Changing a Nanobody Against Ribonuclease VapC

The target is bacterial ribonuclease VapC: MYLVDSSVLLEGLLLQERADEVKQFLLRAPAGSLHLSDFSLHSIGLILTRAKLHDVFVQFVEDTVVRGFLRVLSLPAEALPQAVKHQLQHALDFDDAYQYALAELYGLTIVSFDADFDRTPKGRKQPYEALQQLT

The starting nanobody, numbered sequentially along its chain: QVQLVESGGGLVQAGGSLRLSCAASGFTSRRRVTHWYRQAPGKEREWVAAITAVRGLTHYADSVKGRFTISRDNAKNTVYLQMNSLKPEDTAVYYCNVLEIDPKKPPDDYWGQGTQVTVSA

The two are predicted to dock like this:
Amino acid sequence: MYLVDSSVLLEGLLLQERADEVKQFLLRAPAGSLHLSDFSLHSIGLILTRAKLHDVFVQFVEDTVVRGFLRVLSLPAEALPQAVKHQLQHALDFDDAYQYALAELYGLTIVSFDADFDRTPKGRKQPYEALQQLT
Amino acid sequence: QVQLVESGGGLVQAGGSLRLSCAASGFTSRRRVTHWYRQAPGKEREWVAAITAVRGLTHYADSVKGRFTISRDNAKNTVYLQMNSLKPEDTAVYYCNVLEIDPKKPPDDYWGQGTQVTVSA
């Protein structure tokens, strides 16, 4: 069960250097195993609309979120203090701390290009590392 | 320091073609989106096209779809706008804009000086 963050999704959506790696992981992941946070969904929307890529964002929501390819999770408001605790303990910015708290709550593996998660007990896997575990 | 240098503008007759260039240097983020904008006299600046860094996902304004092509040469760190089937209403100053995306910071954008395109009837 995976929590995929915006660093991975934007790599694919913007066709960056590692987009093929991202696509292979997303295609090979078991049905129903992929999740993203509401925070990541909102951040992707802000970034893509700022970049004048509104159609990319709408297509992403239609194909992946509305059709259930990625399931959207939110951190309950009462758990936000725990996100701040992770922020302070691991020197994470708030968005990374939110992702970490969500992954802890639901027992998810973080899939991310953000090395800041390497400072945490849970850590992260990059898409190719998660893909290797699927074999 | 960040620099954007546009070139390739000029005078062309309707139905003609031009290729604009935007040479970029000094960027630290790999995640960038390059835009072309244009501004005709007395009008608001309007968005024309976008291309993402590296592999080049492209998007276009409806007014230029099928006539303009945005592309990139990664080795030269240069983005191009090929403008075909030009019309007098394409007359404007064309600006290169680069939006630098860093998930840890507010996005920054940068503008070139502009290059004039004039399409005569």

Every structure and outcome here is computed rather than measured, with each effect inferred by comparing predicted interfaces.

Q: What does V54G do in the binder's CDR2?

A: It outperforms the starting design in silico and becomes the parent sequence. Val54 lies against target Gln16 and Glu17, whereas glycine only grazes Leu15 and Glu17. Binder Arg30 gains a salt bridge to target Glu11, while binder Arg55 loses its hydrogen bond to the Glu17 backbone. Glycine's flexibility may let the loop settle more comfortably.

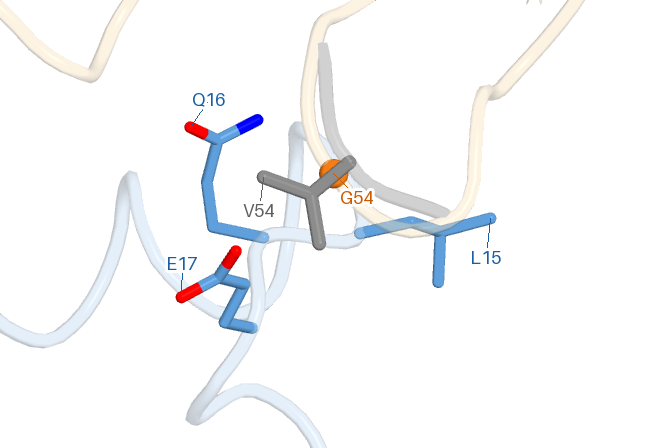
V54G beside target Leu15, Gln16 and Glu17, with the old side chain gray, the new residue orange and the target blue. These views use one predicted model apiece and draw its polar contacts as dashes; only those that persist from model to model count as bonds in the text.

Q: How does G56D/P107T fare, spanning CDR2 and CDR3?

A: The pair is predicted to be damaging and is dropped. Gly56 brushes target Leu15, but aspartate finds no steady partner. Thr107 keeps proline's backbone hydrogen bond to target Arg50 and adds packing there. The contacts do not explain the loss.

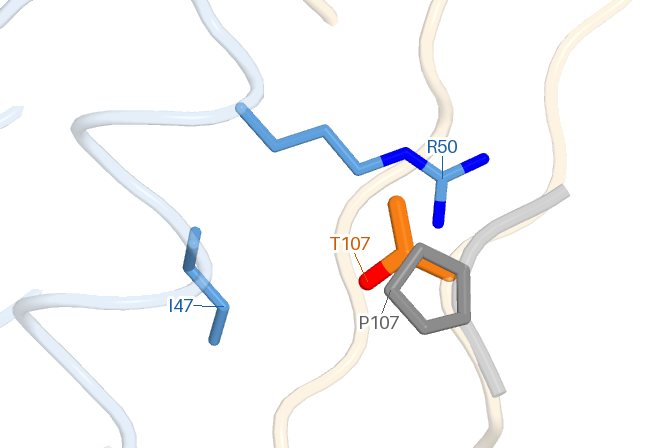
P107T with target Ile47 and Arg50.

Q: Suppose CDR1 loses an arginine and CDR3 gains one, through R31L/P103R?

A: The prediction is about the same, so the parent sequence stays. Leu31 rests on target Gln16, giving up arginine's salt bridge to Glu11 and contacts with Ser7 and Leu10. Where Pro103 hardly reaches the target, Arg103 forms salt bridges with its Asp5 and Asp114, hydrogen-bonds to Ser6 and lies against Ser7 and Leu10. Gains and losses may cancel.

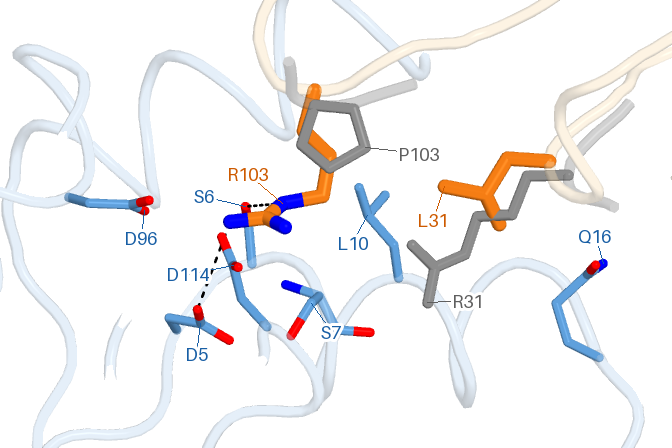
R31L/P103R among target Asp5, Ser6, Ser7, Leu10, Gln16 and Asp114.

Q: And R31M/P103T, at the same positions?

A: This step is predicted to be advantageous, and both changes carry forward. Met31 trades arginine's polar bonds for packing against target Leu10, Leu14 and Gln16, while Thr103 meets target Ser7. A flexible, nonpolar methionine plausibly suits those helical leucines, though neither change can be credited alone.

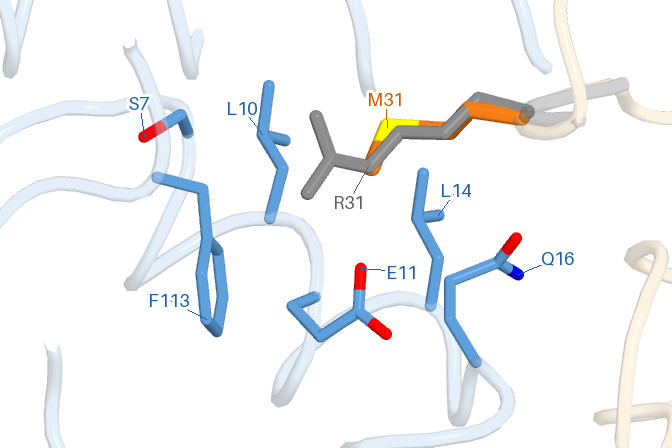
R31M with target Ser7, Leu10, Glu11, Leu14 and Gln16.

Q: What comes of K104R in CDR3?

A: It is tolerated in the model, without a gain, and Lys104 stays. The lysine forms salt bridges with an acidic cluster on the target: Asp93, Asp96, Asp114 and Asp116. Arginine only skims this cluster, but its positive charge may preserve the attraction.

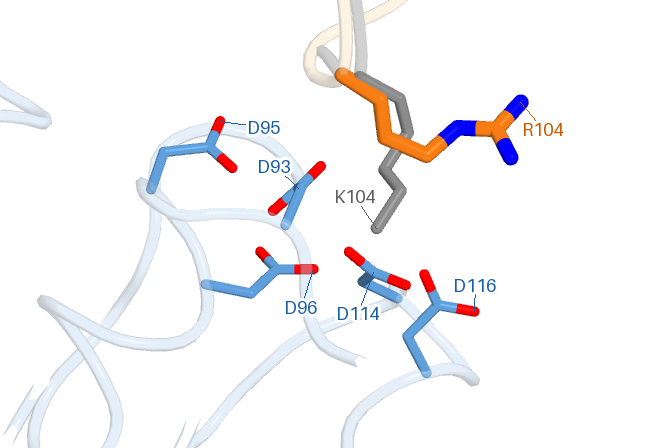
K104R near target Asp93, Asp95, Asp96, Asp114 and Asp116.

Q: What about K104L?

A: Leucine underperforms in silico and is set aside. The salt bridges vanish, leaving faint contact with target Asp93 and Asp114. Since arginine also loses those bridges yet is tolerated, positive charge seems to matter more than exact pairing.

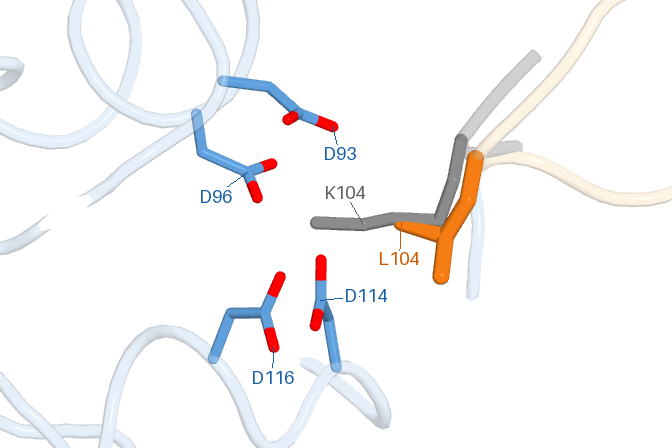
K104L near target Asp93, Asp96, Asp114 and Asp116.

Q: Where does A50D/L99Y, in CDR2 and CDR3, leave the design?

A: Roughly level in silico, so neither change is kept. Binder Asp50, like the alanine, scarcely meets the target. Tyr99 retains leucine's packing against target Arg50 and Ala51, adding packing and a hydrogen bond with Lys52. However, binder Val33 and His35 stop packing against target Ala51, so contacts appear mostly redistributed.

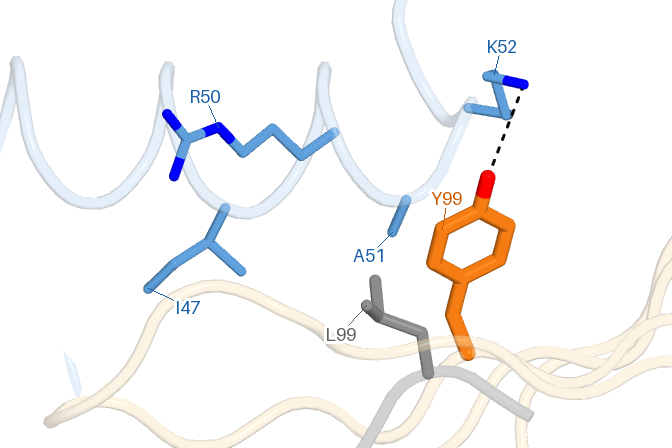
L99Y with target Ile47, Arg50, Ala51 and Lys52.

Q: How does R30K/A50F, in CDR1 and CDR2, compare?

A: It is predicted to be neutral, and the parent sequence stands. Both arginine and lysine at binder position 30 only graze target Gln16. Phe50 reaches target Leu53, but binder Trp47 loses its packing with target Lys52, as do Val33 and His35 with target Ala51. The ring may gain its contact at its neighbours' expense.

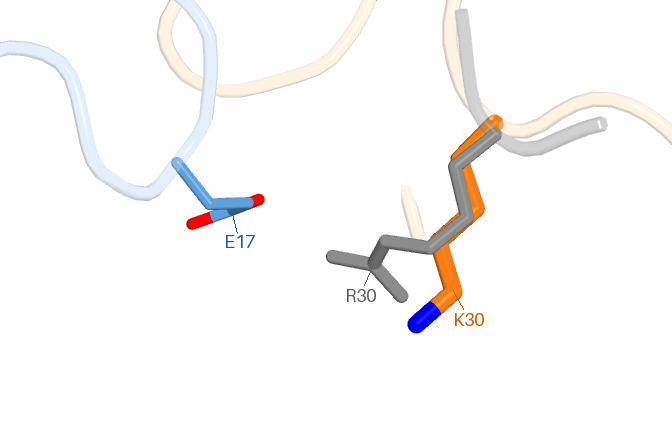
R30K beside target Glu17.

Q: What happens with R30H/A53S, in the same loops?

A: The pair outperforms the parent sequence in silico, and both changes are adopted. His30 hydrogen-bonds to target Glu11, where Arg30 in the parent sequence has only glancing contacts. Ser53 keeps alanine's backbone hydrogen bond to target Gln16 and adds one through its hydroxyl. Either polar contact, or both, could account for the gain.

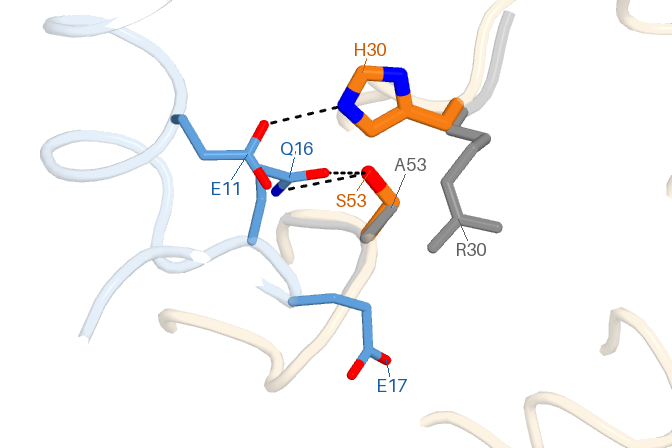
R30H/A53S with target Glu11, Gln16 and Glu17.

Q: What is the effect of R55H in CDR2?

A: It is predicted to be tolerated, with no advantage, so Arg55 remains. Histidine loses the salt bridge to target Asp20 but keeps the packing and backbone-to-backbone hydrogen bond with target Leu15. That bridge therefore looks dispensable.

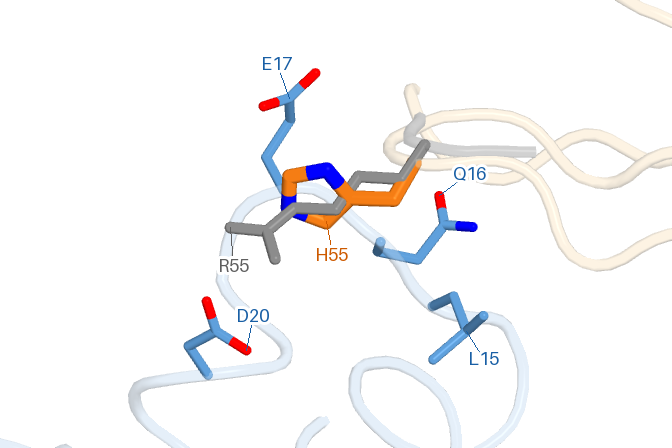
R55H with target Leu15, Gln16, Glu17 and Asp20.

Q: And L57Y, further along CDR2?

A: This change underperforms in silico and is discarded. Leu57 sits against target Leu15, and tyrosine keeps that contact while also reaching Leu53 and Val56. Broader contact is no guarantee of a better prediction, and the cause of the loss is unclear.

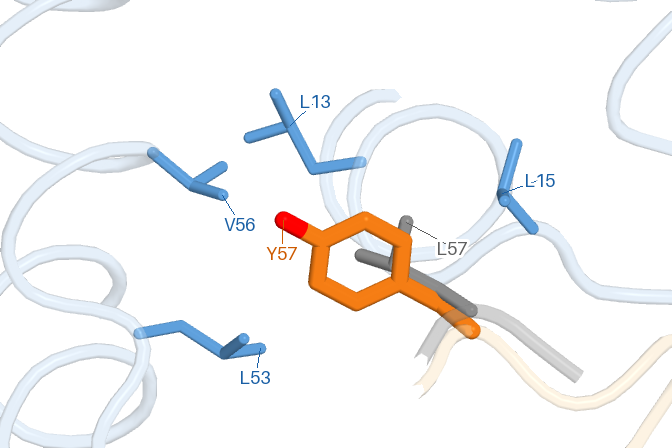
L57Y among target Leu13, Leu15, Leu53 and Val56.

Q: How does the model respond to H35D/T52F, in CDR1 and CDR2?

A: The pair is predicted to be severely damaging and is not kept. His35 and Thr52 hydrogen-bond to the target backbone at Ala51 and Leu14, respectively, and both bonds disappear. Asp35 instead forms a salt bridge with target Lys52, and Phe52 presses against target Leu14, Ala51 and Leu53. These contacts apparently cannot replace the backbone bonds, though the blame cannot be divided between the changes.

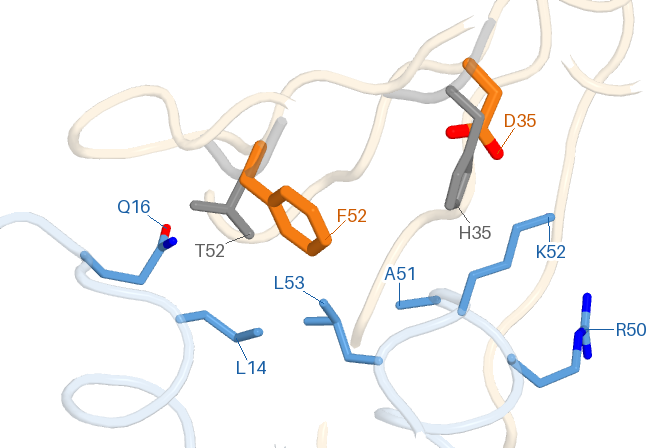
H35D/T52F with target Leu14, Gln16, Arg50, Ala51, Lys52 and Leu53.

Q: What if R55H comes with a CDR3 change, as R55H/D109Y?

A: The combination underperforms in silico, leaving the parent sequence in place. His55 again loses the bridge to target Asp20. Tyr109 hydrogen-bonds to the backbone of target Arg50, which Asp109 only brushes, but binder Pro107 loses its own bond to Arg50. Because R55H alone is tolerated, D109Y is the likelier cause, by itself or in combination.

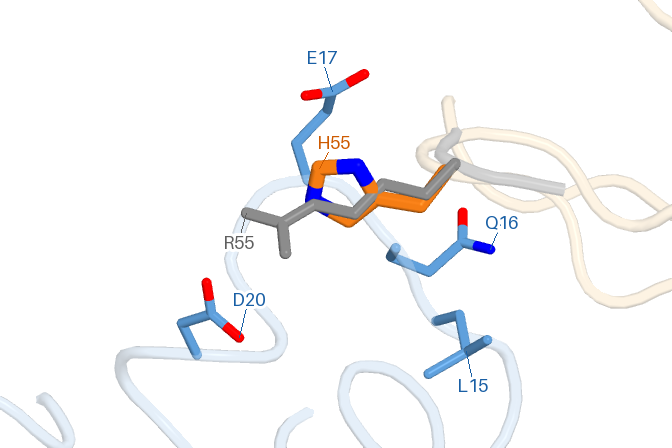
R55H beside target Leu15, Gln16, Glu17 and Asp20.

Q: What does I101N do in CDR3?

A: It underperforms by a wide margin in silico, and Ile101 stays. Asparagine still meets target Ile47, but a polar amide is probably a poor substitute for isoleucine against that hydrophobic side chain. The backbone hydrogen bond from binder Pro107 to target Arg50 is also lost.

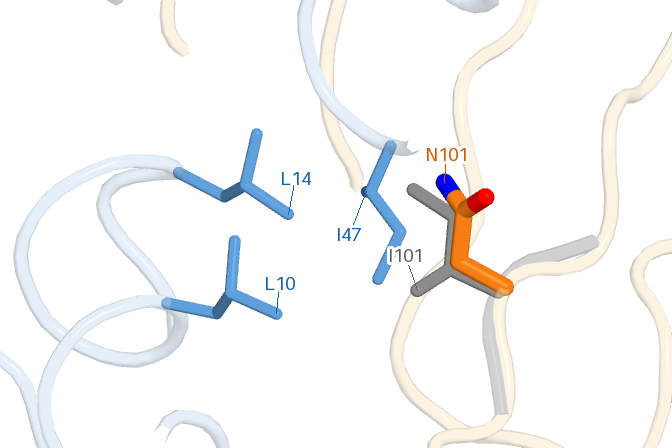
I101N with target Leu10, Leu14 and Ile47.

Q: How about I101L/D108E, also in CDR3?

A: These changes are predicted to be damaging and are dropped. Leu101 keeps contact with target Ile47, while Glu108 loses aspartate's slight touch on target Arg50. Binder Met31 parts from target Glu11, and Pro107 again loses its bond to Arg50. Isoleucine's branching may help position the loop, but Glu108 could also be responsible.

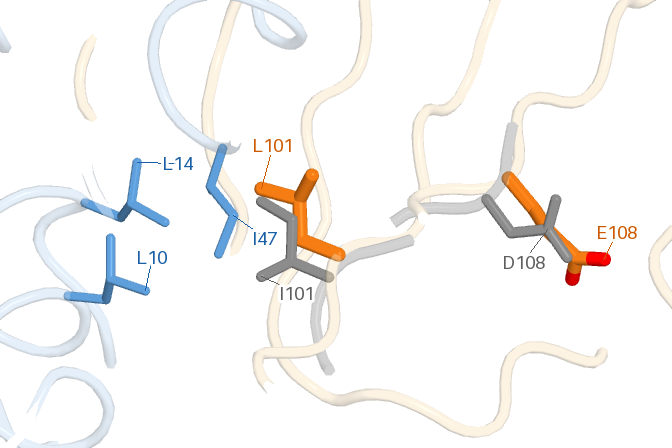
I101L/D108E with target Leu10, Leu14 and Ile47.

The best design overall carries R30H/R31M/A53S/V54G/P103T. It far outperforms the starting nanobody in silico, and its interface is predicted with confidence.

Its sequence is: QVQLVESGGGLVQAGGSLRLSCAASGFTSHMRVTHWYRQAPGKEREWVAAITSGRGLTHYADSVKGRFTISRDNAKNTVYLQMNSLKPEDTAVYYCNVLEIDTKKPPDDYWGQGTQVTVSA

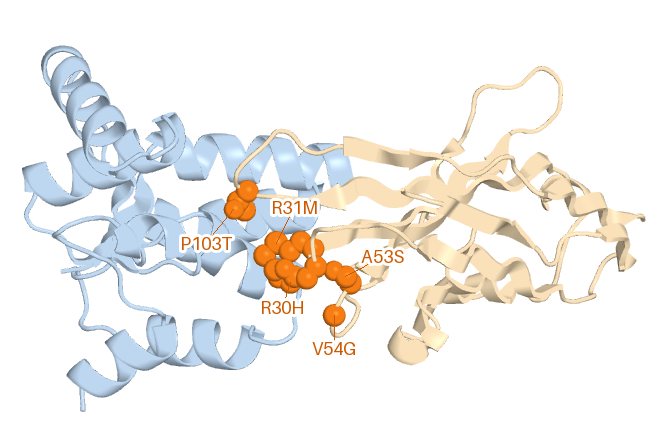
The final complex, with the target pale blue, the binder pale orange and side chains that differ from the start as orange spheres.

What, then, does VapC want from a binder? In CDR3, the predictions favor a positive side chain at position 104 facing the target's aspartate cluster, and hydrophobic Ile101 against target Ile47. They also favor keeping binder Pro107's backbone bond to target Arg50, since every step that loses it underperforms. In CDR1 and CDR2, they favor retaining His35 and Thr52, which bond to the target backbone, along with Gly54 and Leu57 near target Leu15.

Other predicted preferences come as pairs: nonpolar Met31 with small Thr103, against target Leu10 and Ser7, and polar His30 with Ser53, bonding to target Glu11 and Gln16. Binder positions 50, 55 and 99 appear more forgiving. The predictions argue against removing the charge at 104, putting a polar amide at 101 or tyrosine at 57, and trading hydrogen bonds to the target backbone for extra bulk or a new salt bridge.